# Designing a Nanobody Against an Antibiotic Biosynthesis Monooxygenase

The target is an antibiotic biosynthesis monooxygenase from a Steroidobacteraceae bacterium, and the binder is a 125-residue nanobody.

Target sequence: MYRIVWEYDVRPEQITQFEQVYSSEGLWAQFFRNSADYIGTELFRATGETRRYITLDRWRSRAAYEAFRKTFAADYAHLDEWCERLVEHERTLGVTDDGKD

Starting nanobody: EVQLLESGGGLVQPGGSLRLSCAASGRTYIGGGMGWFRQAPGKGREFVATIVWLTGNTYYGDSVKGRFTISRDNSKNTAYLQMNSLRAEDTAVYYCAAAEEPGLEIVRESDFDYWGQGTQVTVSS

Predicted complex (target, then binder):
């Protein structure tokens, strides 16, 4: 299983839309479902009244994730660019790969 | 600037089929989706079908559900409307539409930013 952890500082006026887009049933999750090897996304908000969020994306393998990125490269880049309007900062906190199918 | 290149209309007998195509060209990404609306003479524009670009989810107007199928080809920036079991009341000008902003549901006329010139579909015996 391949896991990707992202961190976001969300623009205050965009929190509602950010949650809609990044939730487990949001636009990113539904876009990733074009791959049968996508497992799911969890969205976490930092404790308290903050604009800090974390996502955990789960894929069956690193190869599955990379194949999706290649097949949908243009769509991914455009959605990612559009999503810049929702956040002040984003970064990968890390990845884990346990090598299990 | 996005241009929508429409094709596939014409004259067909009741019970027949047509396939409409709408290809988006230009430098603007259409991340929201594509769809069709139609307008018969003397009537307002009616929602026909939409497809959300990123997800492939589809929505249909009640009058066409079960008879029309919308699909997409991401590599060609093209949507297709397969129209089966056509009836006289399907006679209209069919307008392709595209939405720039990504979303999960695109069904309202106001959701669309770009519109084609329209394609005549005539169902007549």
């Amino acid at each position: 299983m391949y896991r990707i952890v992202w961190e976001y500082d969300v623009r205050p006026e965009q929190i509602t839309q950010f949650e809609q887009v990044y939730s487990s049933e949001g636009l990113w999750a539904q876009f990733f479902r074009n791959s049968a090897d996508y497992i799911g996304t969890e969205l976490f908000r930092a404790t308290g009244e903050t604009r800090r969020y974390i996502t955990l994306d789960r894929w069956r393998s690193r190869a599955a994730y990379e194949a999706f990125r290649k097949t949908f490269a243009a769509d991914y880049a455009h959605l990612d660019e559009w999503c810049e309007r929702l956040v002040e900062h984003e970064r990968t906190l890390g990845v884990t790969d346990d090598g299990k199918d | 600037e996005v241009q929508l290149l429409e094709s596939g209309g014409g004259l067909v007998q009741p019970g027949g089929s047509l396939r409409l195509s709408c290809a988006a060209s230009g430098r603007t990404y259409i991340g929201g989706g594509m769809g069709w609306f139609r307008q018969a003479p003397g009537k307002g524009r009616e929602f026909v079908a939409t497809i959300v670009w990123l997800t492939g989810n589809t929505y249909y107007g009640d009058s066409v559900k079960g008879r029309f199928t919308i699909s997409r080809d991401n590599s060609k920036n093209t949507a297709y409307l397969q129209m089966n079991s056509l009836r006289a009341e399907d006679t209209a000008v069919y307008y392709c539409a595209a939405a720039e902003e990504p979303g999960l549901e695109i069904v309202r006329e106001s959701d669309f930013d770009y519109w084609g010139q329209g394609t005549q579909v005539t169902v007549s015996s």

The site lies on the target's helices. It offers the hydrophobic side chains L27, F31, F72, L79 and W82, along with the polar or charged Q30, N34, D75, H78 and E81.

All structures and binding outcomes here are computed, not measured. Numbering runs sequentially along each chain and follows no antibody scheme. Each candidate changes the working design, meaning the best nanobody so far.

## Candidate 1: G31→S and L104→N

G31, in the binder's CDR1 loop, has no steady partner, while L104 in CDR3 rests against target L27 and Q30. With serine and asparagine in their places, predicted binding is much weaker.

No reliable bound structure emerges, so contacts cannot tell us which change is responsible. The starting nanobody remains the working design.

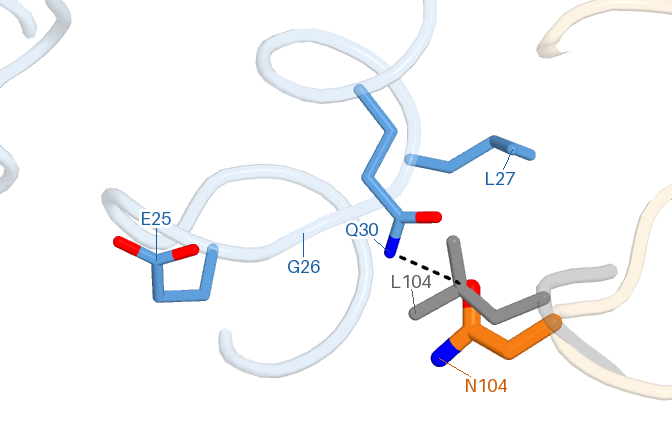
L104→N near target E25, G26, L27 and Q30, with the old side chain gray, the new one orange and target residues blue. Each close-up shows one of several predicted models, with close polar atoms joined by dashes; only those that persist from model to model count as bonds in the text.

## Candidate 2: T55→A and P102→Q

T55 in CDR2 touches target Q30, and P102 in CDR3 lies against target L79 and W82. This candidate scores far below the working design and is dropped.

Its placement is uncertain. Alanine may be too short to reach Q30, or polar glutamine may suit the hydrophobic patch less than a proline ring does.

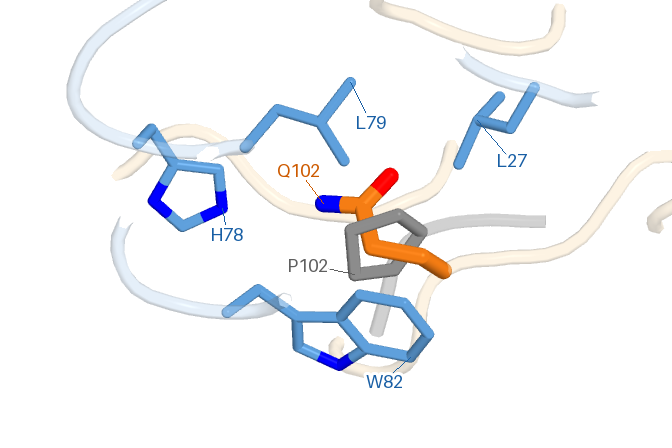
P102→Q beside target L27, H78, L79 and W82.

## Candidate 3: L54→P and G103→Y

L54 in CDR2 nestles among target L27, F31, D75 and L79, and its backbone hydrogen-bonds to target N34. G103 in CDR3 only grazes L27. The pair is predicted to bind far worse.

The complex has no dependable arrangement. Proline could distort the backbone that meets N34, and tyrosine could crowd L27.

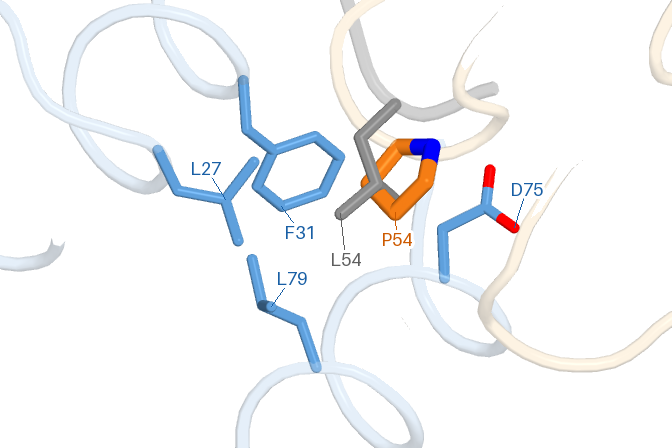
L54→P among target L27, F31, D75 and L79.

## Candidate 4: L54→F and L104→V

Both binder leucines contact target L27. The one at 54 becomes a larger aromatic residue, and the one at 104 becomes shorter and beta-branched. The modelled interaction gets much weaker.

Again the binder finds no clear position. Both replacements are hydrophobic, which suggests that shape matters at one or both sites.

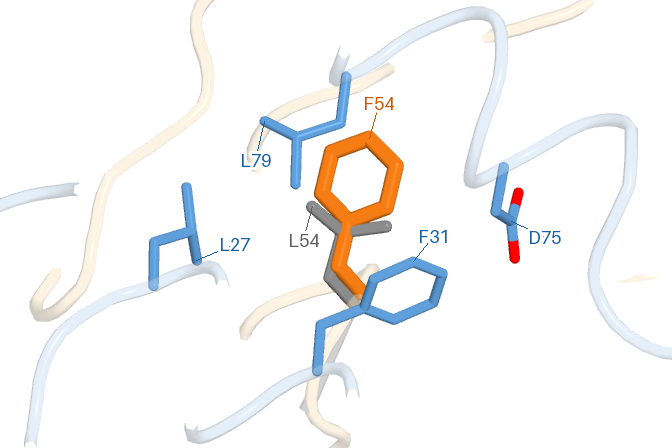
L54→F with target L27, F31, D75 and L79.

## Candidate 5: Y29→R and R108→P

Y29 in CDR1 leans on target D75 and H78 and hydrogen-bonds to D75. R108 in CDR3 has no lasting target contact. This candidate outperforms the starting nanobody in silico and becomes the working design.

R29 keeps the H78 contact and trades D75 for a salt bridge with target E81. Arginine's long chain and positive tip plausibly suit this pair of neighbours. P108 does not engage the target but may stiffen CDR3, so the gain cannot be assigned to either change alone.

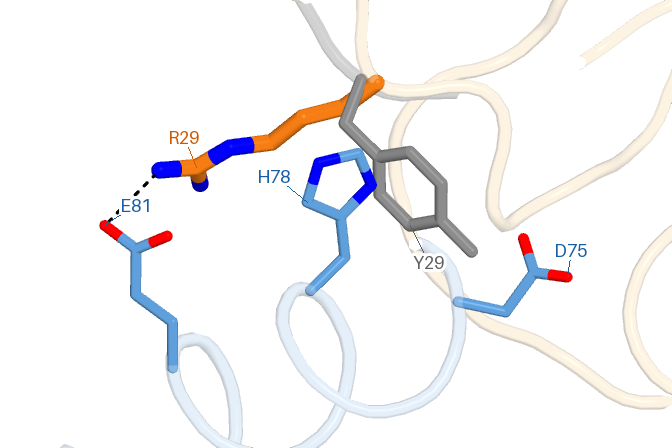
Y29→R near target D75, H78 and E81.

## Candidate 6: G31→P

Only G31 changes, a CDR1 residue with no steady hold on the target. Predicted binding is far weaker, and glycine stays.

P31 also makes no steady contact, yet interactions vanish elsewhere. Binder W53 and R72 lose their hydrogen bonds to target D75 and N34 respectively, and binder N74 leaves target F72. Glycine allows backbone angles that proline forbids, so a reshaped CDR1 probably disturbs the surrounding interface.

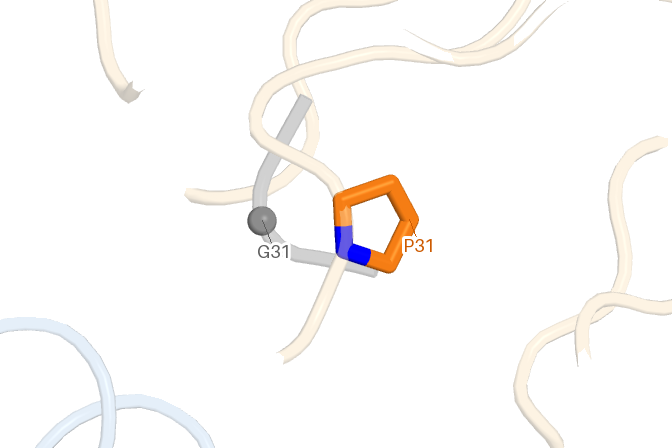
G31→P, with no target residue close enough to be drawn.

## Candidate 7: L54→F and G103→I

In the working design, L54 touches target L27, F31 and L79, with its backbone bonded to N34, while G103 brushes L27. The candidate underperforms by a wide margin in silico.

No trustworthy complex is predicted. Phenylalanine at 54 has now fared badly with two different partners, suggesting a poor fit, although isoleucine at 103 may also be too bulky.

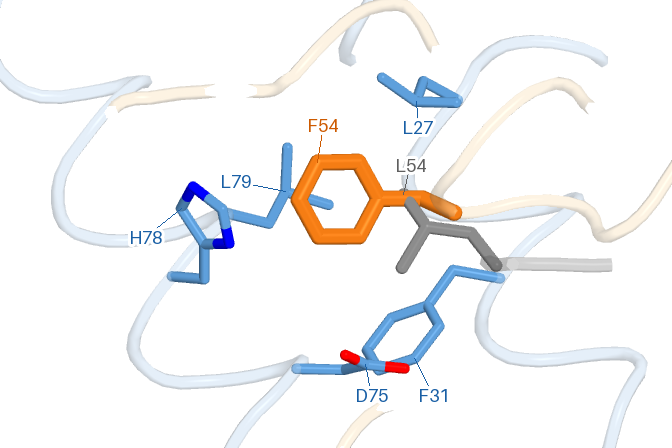
L54→F amid target L27, F31, D75, H78 and L79.

## Candidate 8: G56→Q

G56 in CDR2, which has no consistent target contact, gains a polar side chain. Predicted binding is stronger, and Q56 joins the working design.

Q56 hydrogen-bonds to target N34, a natural pairing because both amides can donate and accept. In the binder's framework, R72 moves from N34 to a salt bridge with target D75, and N74 loses its hydrogen bond to D75. The backbone of binder E100 also gains a bond to target H78. The benefit may come from both the direct bond and this exchange of partners.

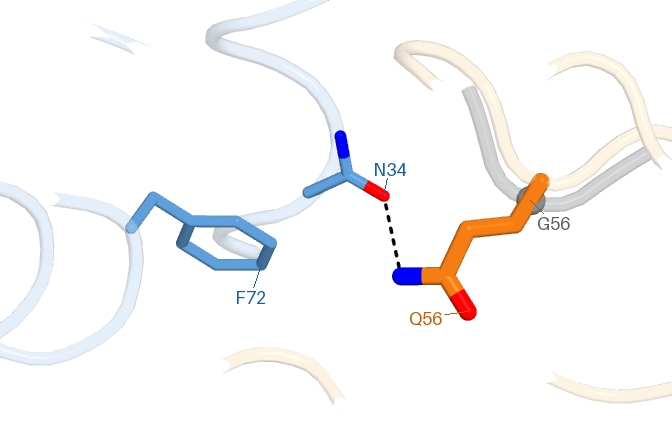
G56→Q beside target N34 and F72.

## Candidate 9: L104→N and V107→P

Both changes fall in CDR3, where L104 lies against target L27 and Q30 and V107 has no regular partner. The candidate scores above the working design, and both are carried forward.

N104 gives up L27 but stays against Q30 and adds a hydrogen bond to it. P107 makes no steady contact, though it may brace the loop. Binder R72 gains contact with target F72, while the E100 bond to target H78 disappears.

Recall that candidate 1 also carried L104→N. Suspicion there now shifts toward G31→S, although the surrounding sequence differs.

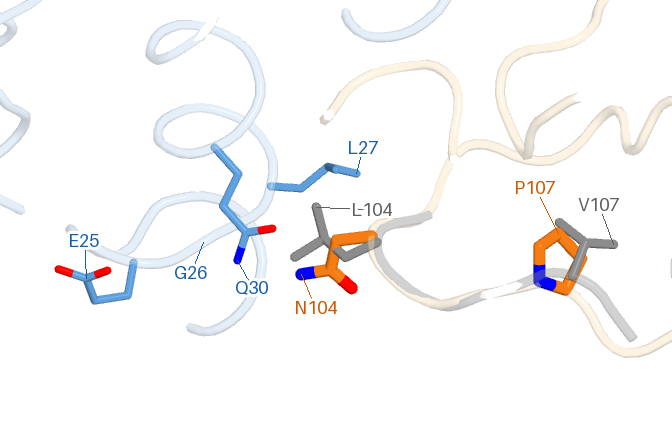
L104→N and V107→P, with target E25, G26, L27 and Q30.

## Candidate 10: W53→T and G103→L

W53 in CDR2 hydrogen-bonds to target D75, and G103 skims target L27. With these replacements, the modelled interaction gets far weaker.

The binding geometry is unresolved. Threonine probably cannot match tryptophan's reach to D75, and leucine may not fit the turn that glycine occupies.

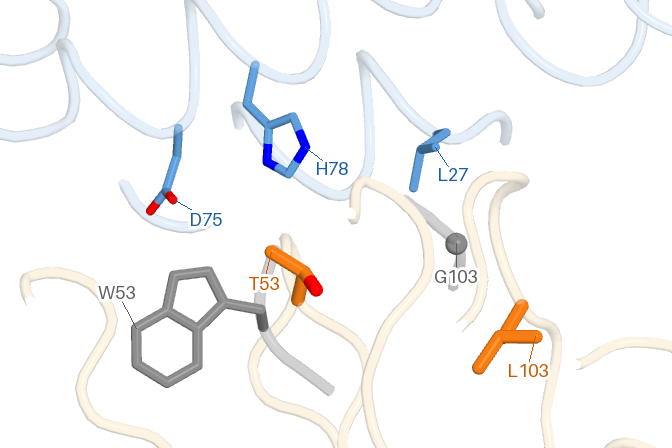
W53→T and G103→L, with target L27, D75 and H78.

## Candidate 11: G31→N and L54→E

G31 now lightly touches target H78, and L54 sits among target L27, F31, D75 and L79. The resulting nanobody is predicted to bind much worse.

It has no convincing placement. Glutamate would bring a negative charge into a mostly hydrophobic patch beside acidic D75, and losing the glycine may add backbone strain.

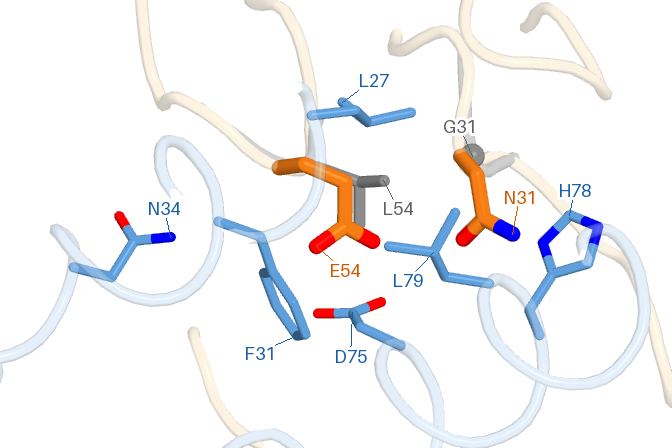
L54→E and G31→N laid onto the earlier design's pose, with target L27, F31, N34, D75, H78 and L79.

## Candidate 12: L54→Y and Q56→L

Tyrosine replaces the leucine at the target's L27, F31 and L79 patch, and leucine replaces the glutamine bonded to target N34. The pair scores far below the working design.

Y54 keeps leucine's contacts and adds a hydrogen bond to the backbone of target L79, while binder N104 gains one to the backbone of target E25. However, L56 touches N34 without bonding to it, binder R72 leaves target F72, and binder P102 leaves target H78. These losses may outweigh the gains, a reminder that new hydrogen bonds need not improve a design.

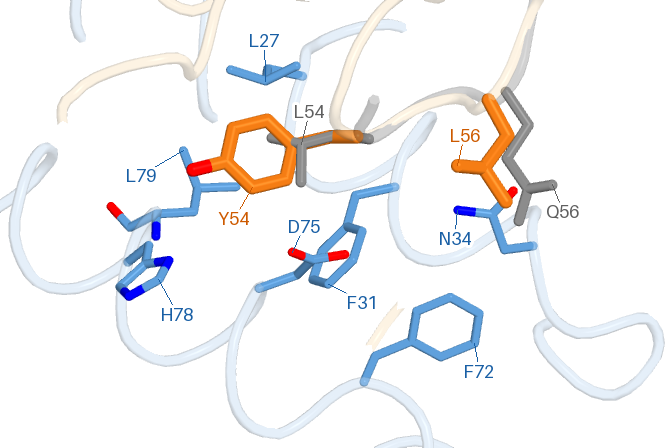
L54→Y and Q56→L, with target L27, F31, N34, F72, D75, H78 and L79.

## Candidate 13: Q56→E

Q56, the hydrogen-bond partner of target N34, becomes an acid of nearly the same shape. Predicted binding is much weaker.

No bound arrangement is well defined, but the single change points to charge and bonding chemistry. Glutamate's carboxylate cannot donate a hydrogen bond, and it might draw binder R72 away from target D75.

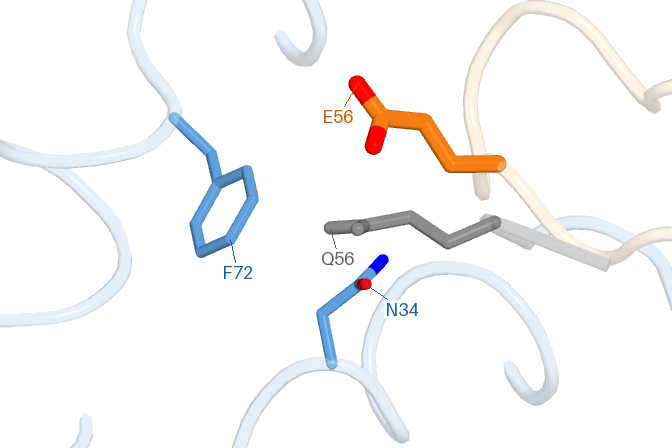
Q56→E near target N34 and F72.

## Candidate 14: I30→H and P102→H

I30 in CDR1 just reaches target H78, while P102 rests on target H78, L79 and W82. With histidine at both positions, the nanobody greatly underperforms in silico.

Its contacts cannot be read reliably. A larger, more polar ring at 102 may fit poorly, although the change at 30 could contribute.

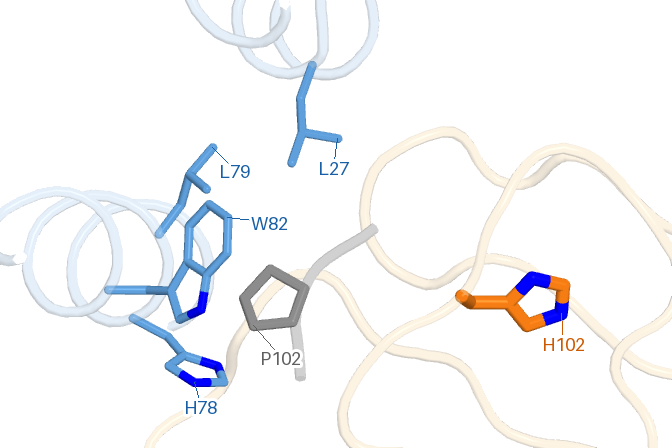
P102→H laid onto the earlier design's pose, with target L27, H78, L79 and W82.

## Candidate 15: I30→D and E101→D

Aspartate replaces both I30, at the edge of target H78, and CDR3's E101, which lies along target W82. This candidate is predicted to bind far worse.

It settles into no clear pose. Position 101 keeps its charge but may lose the length needed to reach W82, and a new charge at 30 may unsettle CDR1.

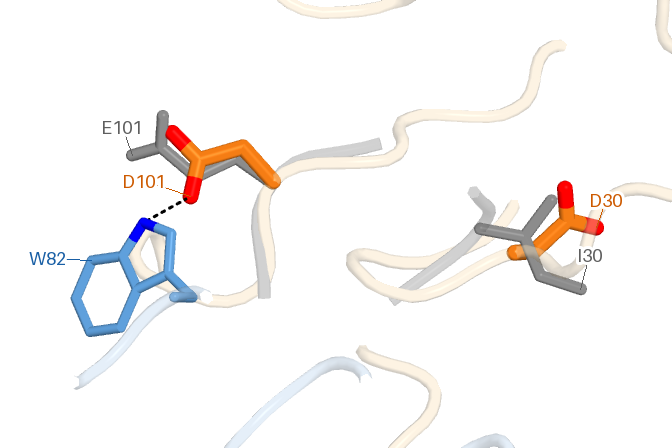
E101→D and I30→D, with target W82.

## Candidate 16: R29→Q and P102→L

R29 contacts target H78 and pairs with target E81, while P102 meets target H78, L79 and W82. After both changes, the modelled interaction gets much weaker.

The pose is in doubt. Neutral glutamine cannot form the salt bridge, and leucine, though hydrophobic, lacks proline's restraint on the backbone. Either loss could matter.

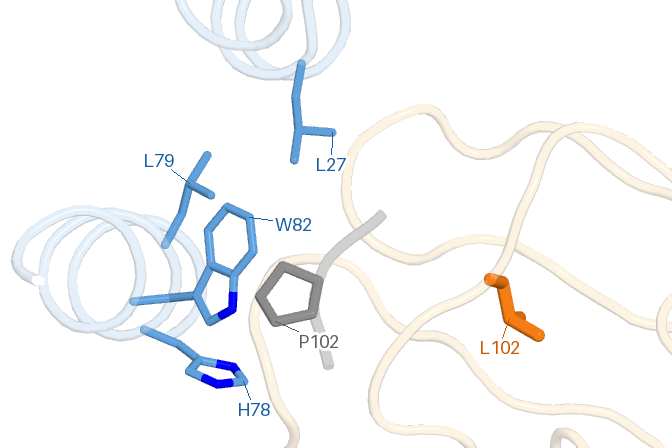
P102→L superposed on the earlier design's pose, with target L27, H78, L79 and W82.

## Candidate 17: P102→S

Here P102 changes alone, so a small polar side chain replaces the ring against target H78, L79 and W82. The result scores far below the working design.

No credible complex emerges, and this time the effect belongs to position 102. Proline probably supplies both a compact nonpolar surface and a suitable loop shape, which fits the glutamine, histidine and leucine candidates too.

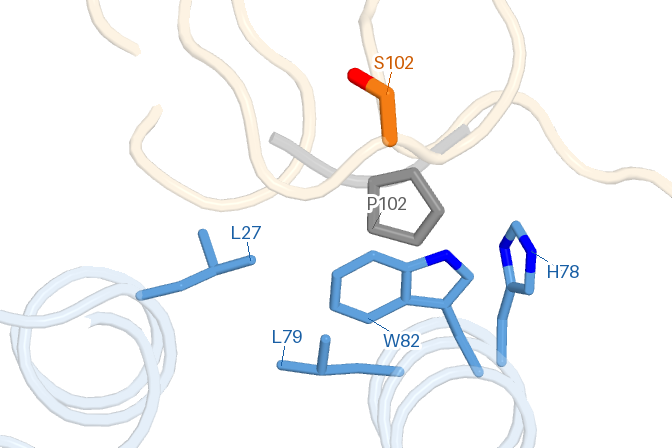
P102→S laid onto the earlier design's pose, with target L27, H78, L79 and W82.

## Candidate 18: R29→Y and P102→L

R29, the partner of target H78 and E81, returns to tyrosine, and leucine again replaces P102 beside target L79 and W82. Predicted binding is far weaker.

The binder's position is again unclear. Given candidate 17, losing proline could be enough, so this says little about tyrosine.

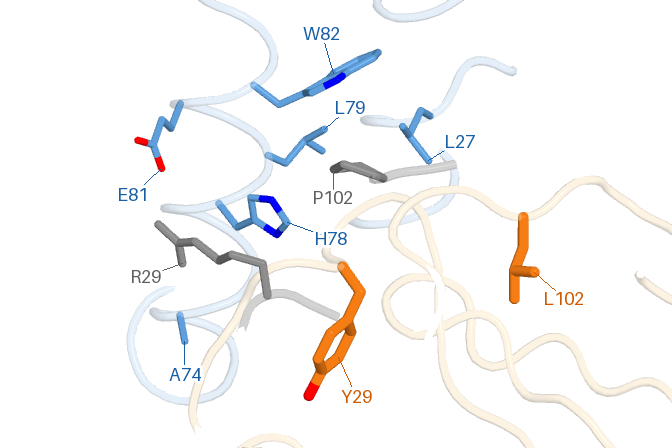
P102→L and R29→Y laid onto the earlier design's pose, with target L27, A74, H78, L79, E81 and W82.

## Candidate 19: R29→S

R29, which touches target H78 and forms the salt bridge with target E81, is shortened to serine. The candidate is predicted to bind worse, and arginine stays.

S29 still contacts H78, but the salt bridge is gone. This suggests that the charge pair adds to predicted binding without being essential to the pose.

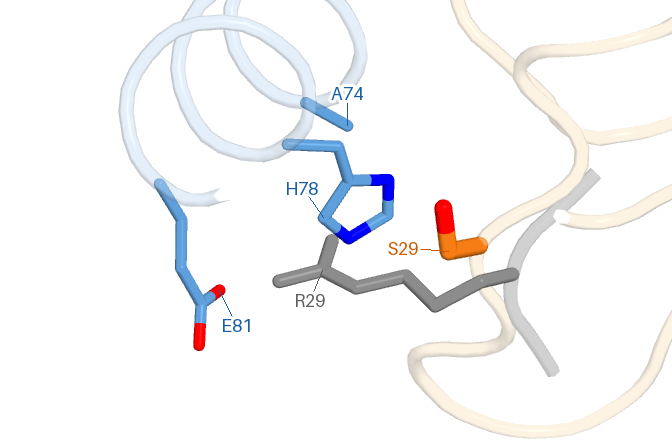
R29→S near target A74, H78 and E81.

## The final design

The best design is candidate 9, which carries Y29→R, G56→Q, L104→N, V107→P and R108→P. It is predicted to bind far better than the starting nanobody, and its interface is modelled with confidence.

Final sequence: EVQLLESGGGLVQPGGSLRLSCAASGRTRIGGGMGWFRQAPGKGREFVATIVWLTQNTYYGDSVKGRFTISRDNSKNTAYLQMNSLRAEDTAVYYCAAAEEPGNEIPPESDFDYWGQGTQVTVSS

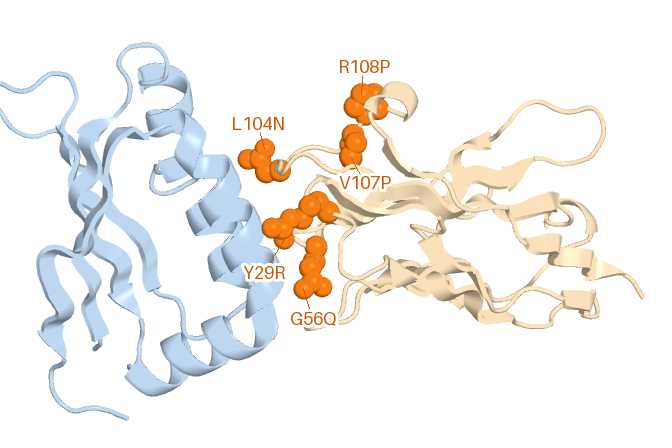
The whole final complex, with the target pale blue, the binder pale orange and side chains that differ from the start as orange spheres.

## What this target wants from a binder

The predictions favor compact nonpolar side chains at the centre: binder L54 against target L27, F31 and L79, and binder P102 against target H78, L79 and W82.

Around that core, they favor matched polar partners. Binder R29 and R72 pair with target E81 and D75, the neutral amides Q56 and N104 bond to target N34 and Q30, and W53 donates a hydrogen bond to D75. Binder T55, N74 and E101 add contact with target Q30, F72 and W82 respectively. Prolines at 107 and 108 accompany gains, but neither they nor N104 are tested alone.

The clearest changes to avoid are those isolated as single edits: G31→P, Q56→E, P102→S and, less severely, R29→S. Paired changes also argue, with less certainty, against aromatic residues, glutamate or proline at 54, histidine or aspartate at 30, other replacements for G31, and bulky side chains in place of G103.